# Shaping a minibinder against a cyanobacterial transcriptional regulator

The surface that the binder covers is built from several helical stretches and nearby loops, and it mixes aromatic and aliphatic side chains with polar and charged ones. It belongs to a transcriptional regulator from Cyanobacteriota, of which this sequence may be one domain.

Target: MKEMKMPTSDSYRESLIESLKDAEHAGGFIGAILEEKDPEPALLRNAIRKVIEARIRMNALSESAKEHHEKLDKMLTESGGSEIYCLVELLEALGFKLEITVADPEWSADSESTDFGESELSPEPANL

The binder has 63 residues and three helices.

Starting design: DEEEEIEELGAAMFAAYKEAKKKGDKKAAAKFLAKLDAISSGLVSPKSMKRILRLFRRILKKQ

The two are predicted to dock like this:
């Protein structure tokens, strides 16, 4: 009838996906998955799928994110992300720590899309 | 005996995840949940499974 070794996958999966609705928690979850030393090929792909599922439940998955996820999911299915894990191990050996944090929309979007390094002006909203 | 120990460690780590979540320690909660997900999905090697369970024991002893 059921395997009694761990919490049931259905109730566990629901609790997991609910917790992944918090963006900071989701970033930490992916980062911790990347710290796994001997992952099976599907580990990262399935972790990413759970984060995507949380965003879908929130009605918060952008078209761009959907397109990037579809491309990445295919690549992870084929490779398991071995090059990603290799990079993480190299960075740690060099004395760095890879962390996934919530981007500041104000600074991240402006930095990438507008000017590179010329201004340090704080954004000031137009007062009306 | 070994299966019973794995079941006990899994339940204890799930409780530690719930405590971290309740305290608002999102980074700790995320780490506990990721390790539990790796074990429960079976998506790590037998060698890595042993390492994770050993790490769980150390984490829970520190708590």
């Amino acid at each position: 009838m059921k395997e009694m070794k761990m919490p049931t996958s259905d109730s566990y999966r629901e609790s997991l996906i609910e917790s992944l609705k918090d963006a900071e928690h989701a970033g930490g979850f992916i980062g911790a998955i990347l710290e796994e030393k001997d992952p099976e090929p599907a580990l990262l792909r399935n972790a990413i799928r759970k984060v995507i599922e949380a965003r879908i439940r929130m009605n918060a998955l952008s078209e761009s994110a959907k397109e990037h996820h579809e491309k990445l999911d295919k690549m992870l299915t084929e490779s398991g992300g071995s090059e990603i894990y290799c990079l993480v191990e190299l960075l740690e050996a060099l004395g760095f720590k890879l962390e996934i944090t919530v981007a500041d929309p104000e600074w991240s979007a402006d930095s990438e899309s507008t000017d590179f390094g010329e201004s340090e002006l704080s954004p000031e909203p137009a007062n009306l | 005996d070994e299966e019973e120990e794995i079941e006990e460690l899994g339940a204890a780590m799930f409780a530690a995840y719930k405590e971290a979540k309740k305290k608002g320690d999102k980074k700790a909660a995320a780490k506990f949940l990721a390790k539990l997900d790796a074990i429960s999905s079976g998506l790590v090697s037998p060698k890595s499974m042993k390492r994770i369970l050993r790490l769980f024991r150390r984490i829970l002893k520190k708590q």

Every structure and outcome here is computed, with no measurement of affinity behind it. Each variant is compared with the reference, the best design so far, which at first is the starting design.

## L43P

What happens when proline replaces the binder's loop residue L43? The starting design has no reliable placement on the target, so the leucine's partners are unknown. Computed binding goes down, and leucine stays. The variant cannot be placed either, leaving no contacts to explain the drop.

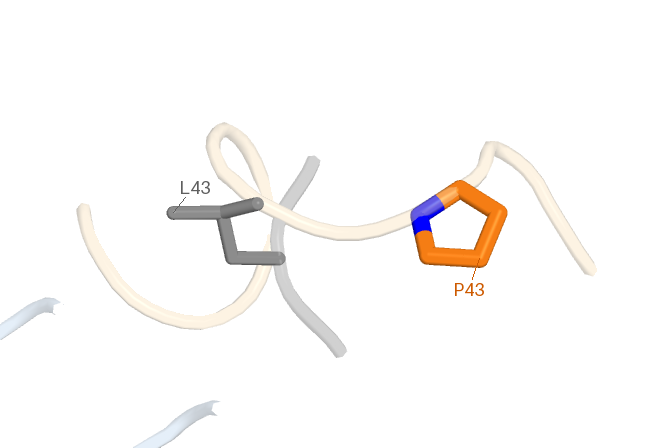
L43P, with the old binder laid onto the new pose, the old side chain gray and the new one orange; target residues, blue in close-ups, are too distant to draw here. Dashes in these pictures mark polar contacts in a single prediction; a bond that most other predictions lack is treated as absent in the text.

## E3S

Does it matter if binder E3, in helix 1 and with no known partners, becomes a small, neutral serine? Computed binding holds level, and the swap is not kept. The pose remains uncertain.

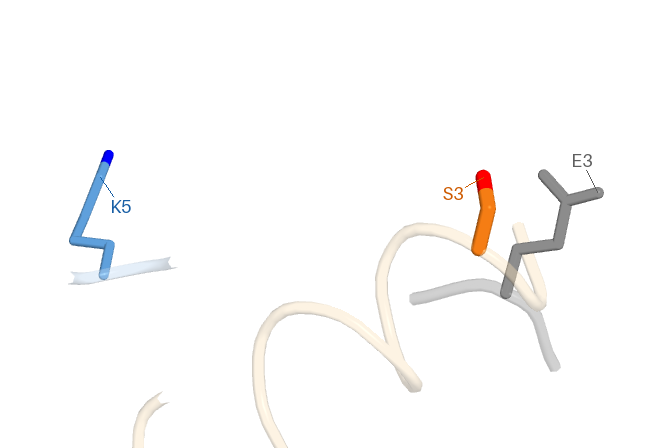
E3S, shown with target K5.

## L33F

How does an aromatic ring fare in place of binder L33, a helix 2 residue whose contacts are also unknown? Phenylalanine performs about like leucine in silico and is set aside. Extra hydrophobic bulk does not settle the binder's placement.

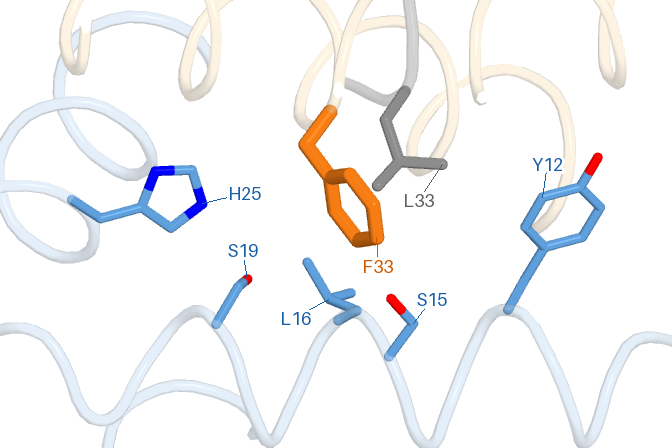
L33F, with target Y12, S15, L16, S19 and H25.

## E3D

What if binder E3, still without assignable contacts, keeps its charge but shortens to aspartate? Computed binding is essentially unchanged, and the reference stands. No dependable pose emerges. Taken with serine, this suggests that neither length nor charge matters much here in the starting design.

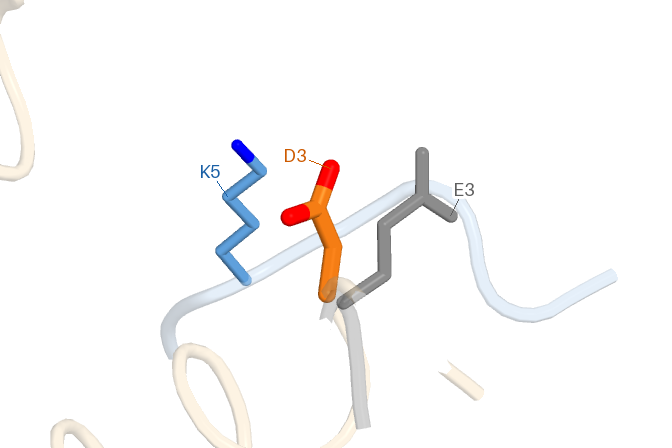
E3D, shown with target K5.

## K31I

What comes of trading binder K31, in helix 2 with undetermined partners, for a nonpolar isoleucine? The variant roughly ties with the reference in silico, so lysine stays. The complex is still too uncertain to interpret.

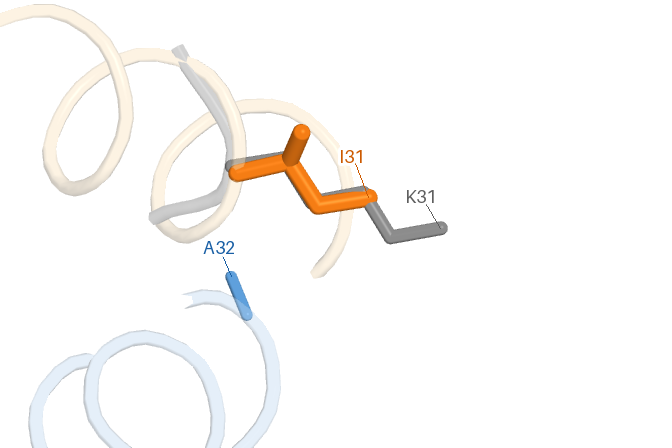
K31I, shown with target A32.

## L33H

How does histidine, a polar ring, fare in place of binder L33, whose contacts remain unknown? Computed binding goes up, and this variant becomes the reference.

The binder now takes a credible pose, with H33 resting against target L16 and H25 and hydrogen bonding to the latter. Since phenylalanine makes little difference, the likely advantage is histidine's ability to hydrogen bond as well as pack.

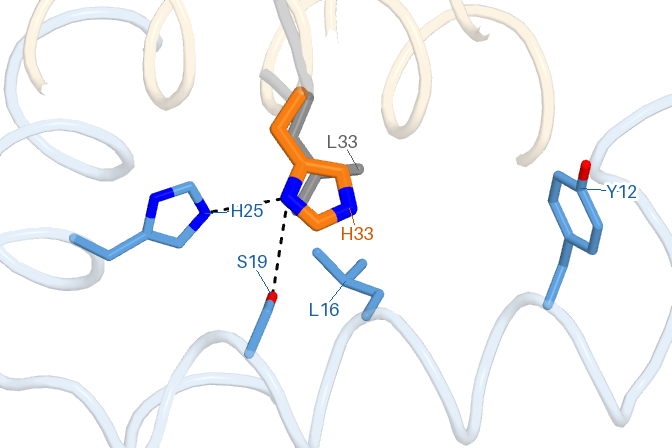
L33H, with target Y12, L16, S19 and H25.

## L55R

Binder L55, in helix 3, has no lasting contact with the target, so what does arginine do there? It underperforms in silico and is dropped. The pose becomes uncertain again, perhaps because a charge disrupts packing among the binder's own helices.

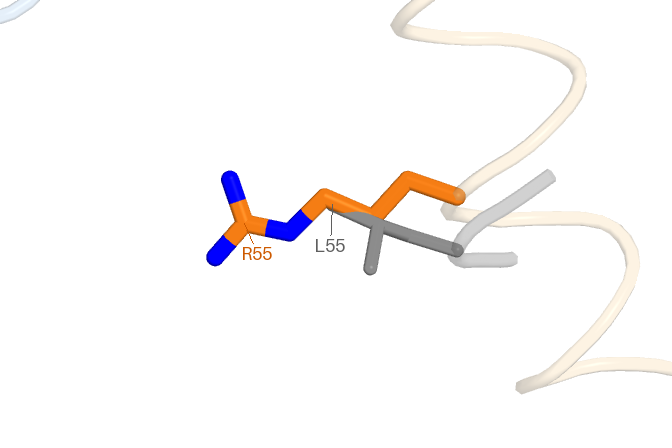
L55R, with no target residue near enough to draw.

## L43T

In the reference, binder L43 lies against target E40, A42, L43 and N46. What follows if it becomes threonine? Computed binding goes down sharply, and leucine stays. The variant has no trustworthy pose; a shorter, more polar side chain probably cannot cover the nonpolar patch at target A42 and L43.

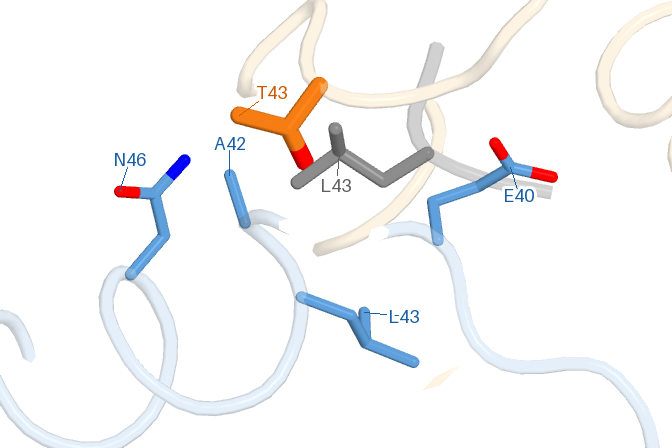
Binder L43T, with target E40, A42, L43 and N46.

## L43Q

And if the longer glutamine replaces binder L43 on that same patch? It underperforms by a wide margin in silico and is discarded. Again the binder cannot be placed reliably. Reach alone seems insufficient, which points to leucine's hydrophobicity and shape.

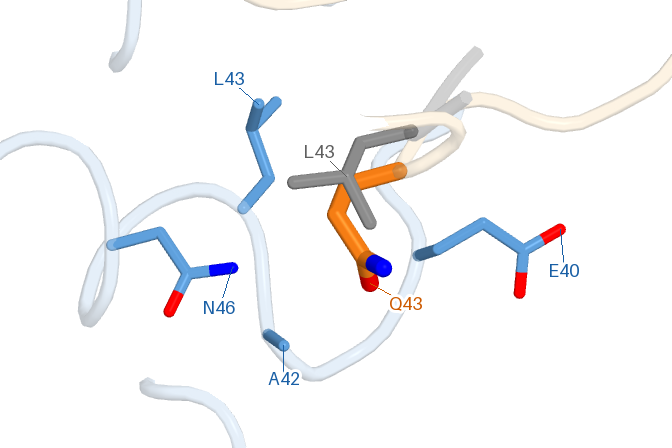
Binder L43Q, with target E40, A42, L43 and N46.

## A34K

Binder A34, in helix 2, sits against target F29 and I33. What does lysine do in its place? Computed binding goes down steeply, so alanine remains. The defined pose is lost, plausibly because a long, charged side chain fits poorly into a close hydrophobic contact.

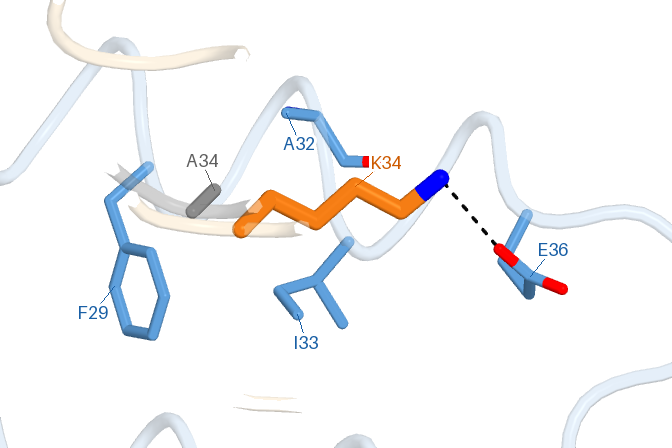
A34K, with target F29, A32, I33 and E36.

## E7L

What if binder E7, which leans on target M4 from helix 1, becomes leucine? Computed binding scarcely moves, and the swap is not carried forward. The leucine only grazes target P7, suggesting a peripheral position where neither side chain contributes much.

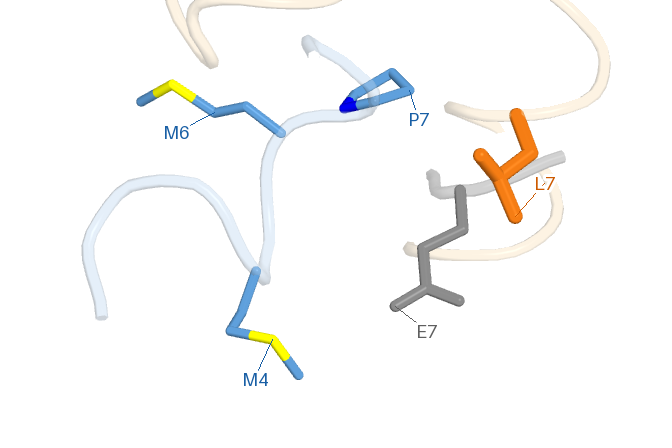
E7L, with target M4, M6 and P7.

## S40R

Binder S40, in helix 2, has no consistent partner on the target. What happens when it lengthens to arginine? The variant outperforms the reference in silico and replaces it, carrying both L33H and S40R.

R40 lies against target Y12, while binder D37 gains hydrogen bonds to target Y12 and N46. Arginine probably spans a gap that serine cannot, and may help seat the neighboring turn of helix.

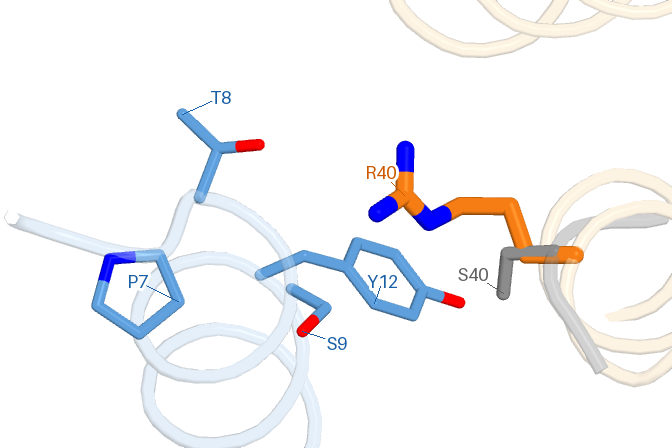
S40R, with target P7, T8, S9 and Y12.

## A30P

How does proline fare at binder A30, which meets target G28 from early in helix 2? Computed binding goes down, and the reference is unchanged. P30 touches target H25 as well as G28, but the pose shifts and binder D37 loses its hydrogen bond to target N46. That rearrangement may cost more than the added packing returns.

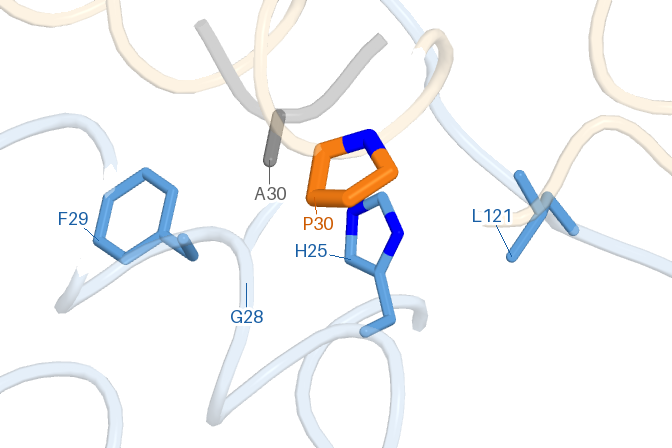
A30P, with target H25, G28, F29 and L121.

## L43M

Binder L43 now rests on target A42, L43 and N46. What about methionine, another hydrophobic residue? It underperforms in silico, and leucine is retained.

Methionine keeps contact with target A42 and L43 but not N46, which also loses its hydrogen bond to binder D37. With proline, threonine and glutamine falling short too, leucine's particular shape appears to matter alongside its hydrophobicity.

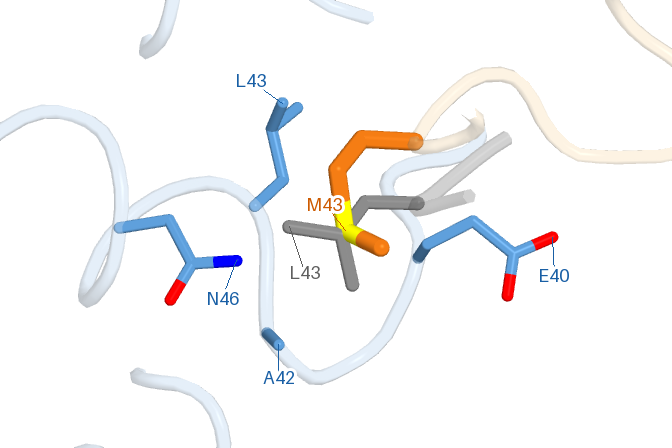
Binder L43M, with target E40, A42, L43 and N46.

## A30P, S41E and I52L

What do A30P, S41E and I52L do together? Beforehand, binder A30 touches target G28, binder S41 in helix 2 hydrogen bonds to target K50, and binder I52 in helix 3 has no regular target contact. Computed binding goes up, and all three swaps enter the reference.

E41 forms a salt bridge with target K50, P30 nestles against target H25, G28 and F29, and L52 stays off the interface. Binder Y17 gains a hydrogen bond to target S19 and packing against target H25, while binder S45 bonds to the backbone of target D38. Binder K27 loses its salt bridge with target E99, and binder H33 its hydrogen bond to target S19.

The new charge pair is a plausible contributor, but no single swap can take the credit. A30P alone underperforms, so the gain seems to need one or both companions.

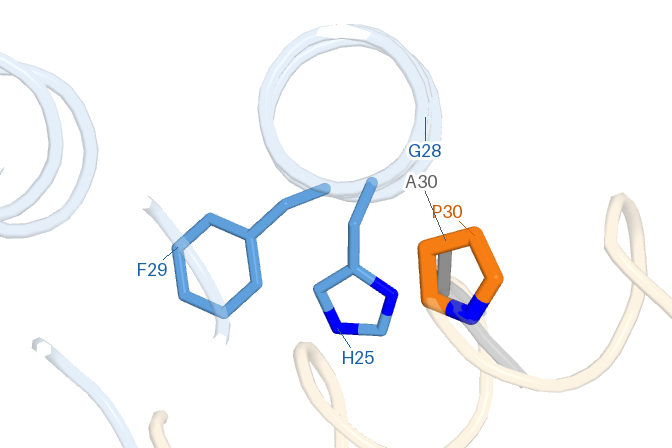
A30P in the combined variant, with target H25, G28 and F29.

## A38G

Binder A38, in helix 2, only brushes target L43. What does removing its methyl group do? Computed binding goes far down, and alanine stays.

Glycine lightly touches target L43 and N46. Contacts reshuffle elsewhere: binder K21 gains a salt bridge with target D22, for example, while binder Y17 loses its bond to target S19 and binder P30 leaves target F29. Glycine's flexibility may weaken the helix that carries much of the interface.

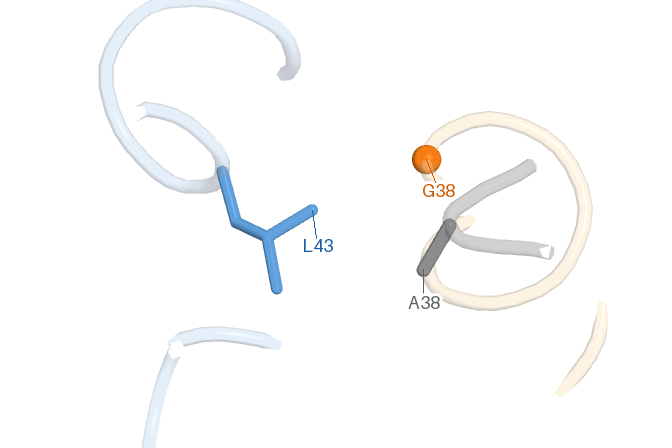
A38G, shown with target L43.

## M49A

What if binder M49, in helix 3 with no sustained target contact, shrinks to alanine? The variant underperforms heavily in silico and is rejected.

Alanine also stays off the target, yet the pose moves. Binder F14 gains packing against target Y12 and S15, but binder Y17, D37 and S45 lose hydrogen bonds to target S19, Y12 and the D38 backbone, respectively. Methionine probably supports the fold that positions those side chains.

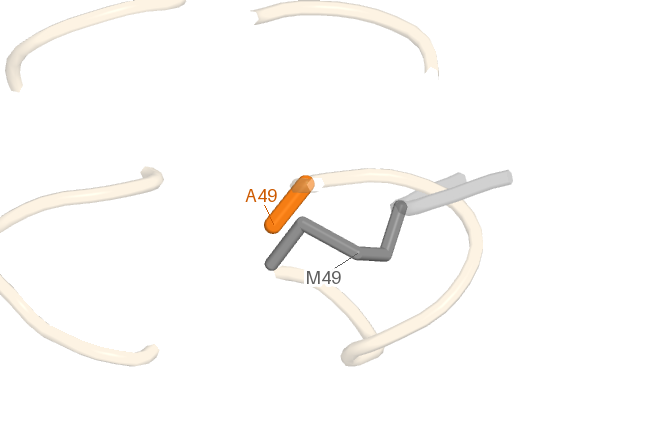
M49A, with no target residue near enough to draw.

## S48N

Binder S48, in helix 3, hydrogen bonds to target E36. How does the larger asparagine compare? Computed binding goes down a long way, so serine is kept.

N48 bonds to target E40 instead, as does binder S45, and binder R51 forms a salt bridge with target E36. Meanwhile binder Y17 loses its bond to target S19, and binder P30 and L43 lose packing against target F29 and E40, respectively. The new polar links seem to come at the expense of the wider fit.

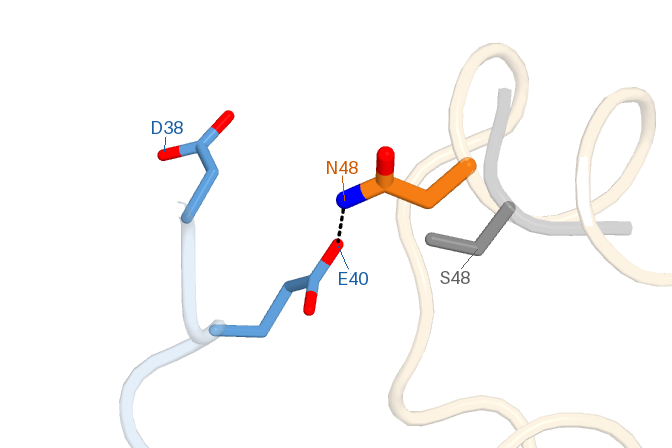
S48N, with target D38 and E40 and the old binder laid onto the new pose.

## K23R, K35H and V44I

What comes of combining K23R in helix 1, K35H in helix 2 and V44I in a loop? Neither binder lysine engages the target steadily, and the valine just skims target E40. Computed binding stays about the same, and none of the swaps is kept.

R23 and H35 remain off the interface, and I44 still only skims target E40. Binder K27 regains its salt bridge with target E99, while binder K26 loses one with target E24 and binder Y17 lets go of target S19 and H25. These changes may offset one another.

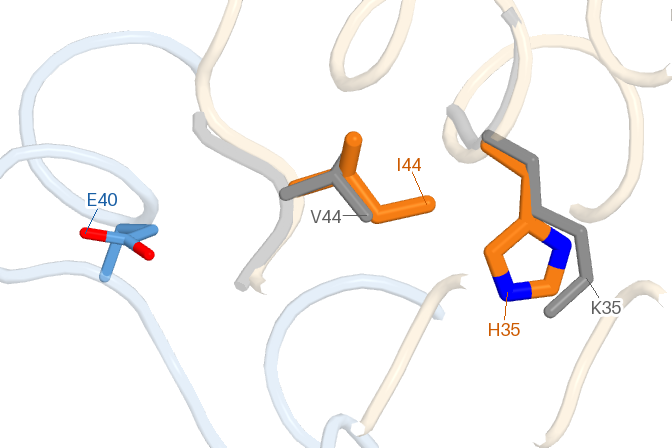
V44I and K35H, shown with target E40.

## The resulting design

The best design overall carries A30P, L33H, S40R, S41E and I52L. It far outperforms the starting design in silico, and its interface is predicted with confidence.

Final design: DEEEEIEELGAAMFAAYKEAKKKGDKKAAPKFHAKLDAIREGLVSPKSMKRLLRLFRRILKKQ

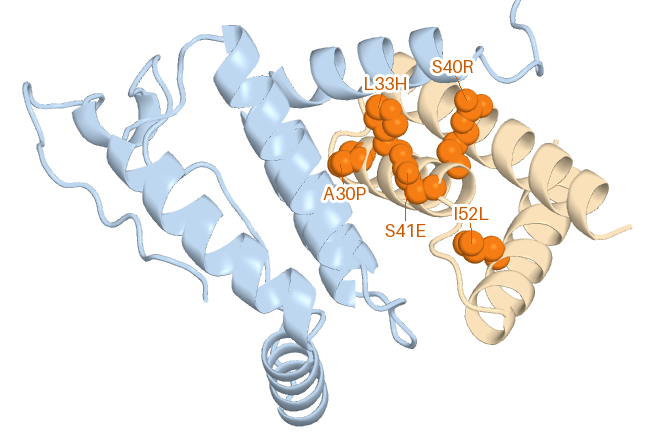
The whole final complex, with the target pale blue, the binder pale orange and side chains that differ from the start as orange spheres.

## What this target wants from a binder

The predictions favor an interface carried mainly by binder helix 2. Compact residues, P30 and A34, fit against the target surface around G28, F29 and I33, although proline is favored only in company with S41E and I52L. Binder position 33 suits a ring that can hydrogen bond to target H25, and position 40 an arginine long enough to reach target Y12. The binder's acidic D37 and E41 pair with target K50, and D37, itself never swapped, also bonds to target Y12 and N46.

Beyond that helix, the predictions favor leucine at binder position 43 and a small hydrogen-bonding serine at 48, facing target E36. Binder S45 and Y17 add modelled hydrogen bonds to target D38 and S19.

The swaps to avoid, by these predictions, are lysine at binder position 34, glycine at 38, asparagine at 48, and polar or differently shaped residues at 43. Binder M49 and L55 are also best retained: neither steadily touches the target, but they probably hold the binder in the shape its interface needs.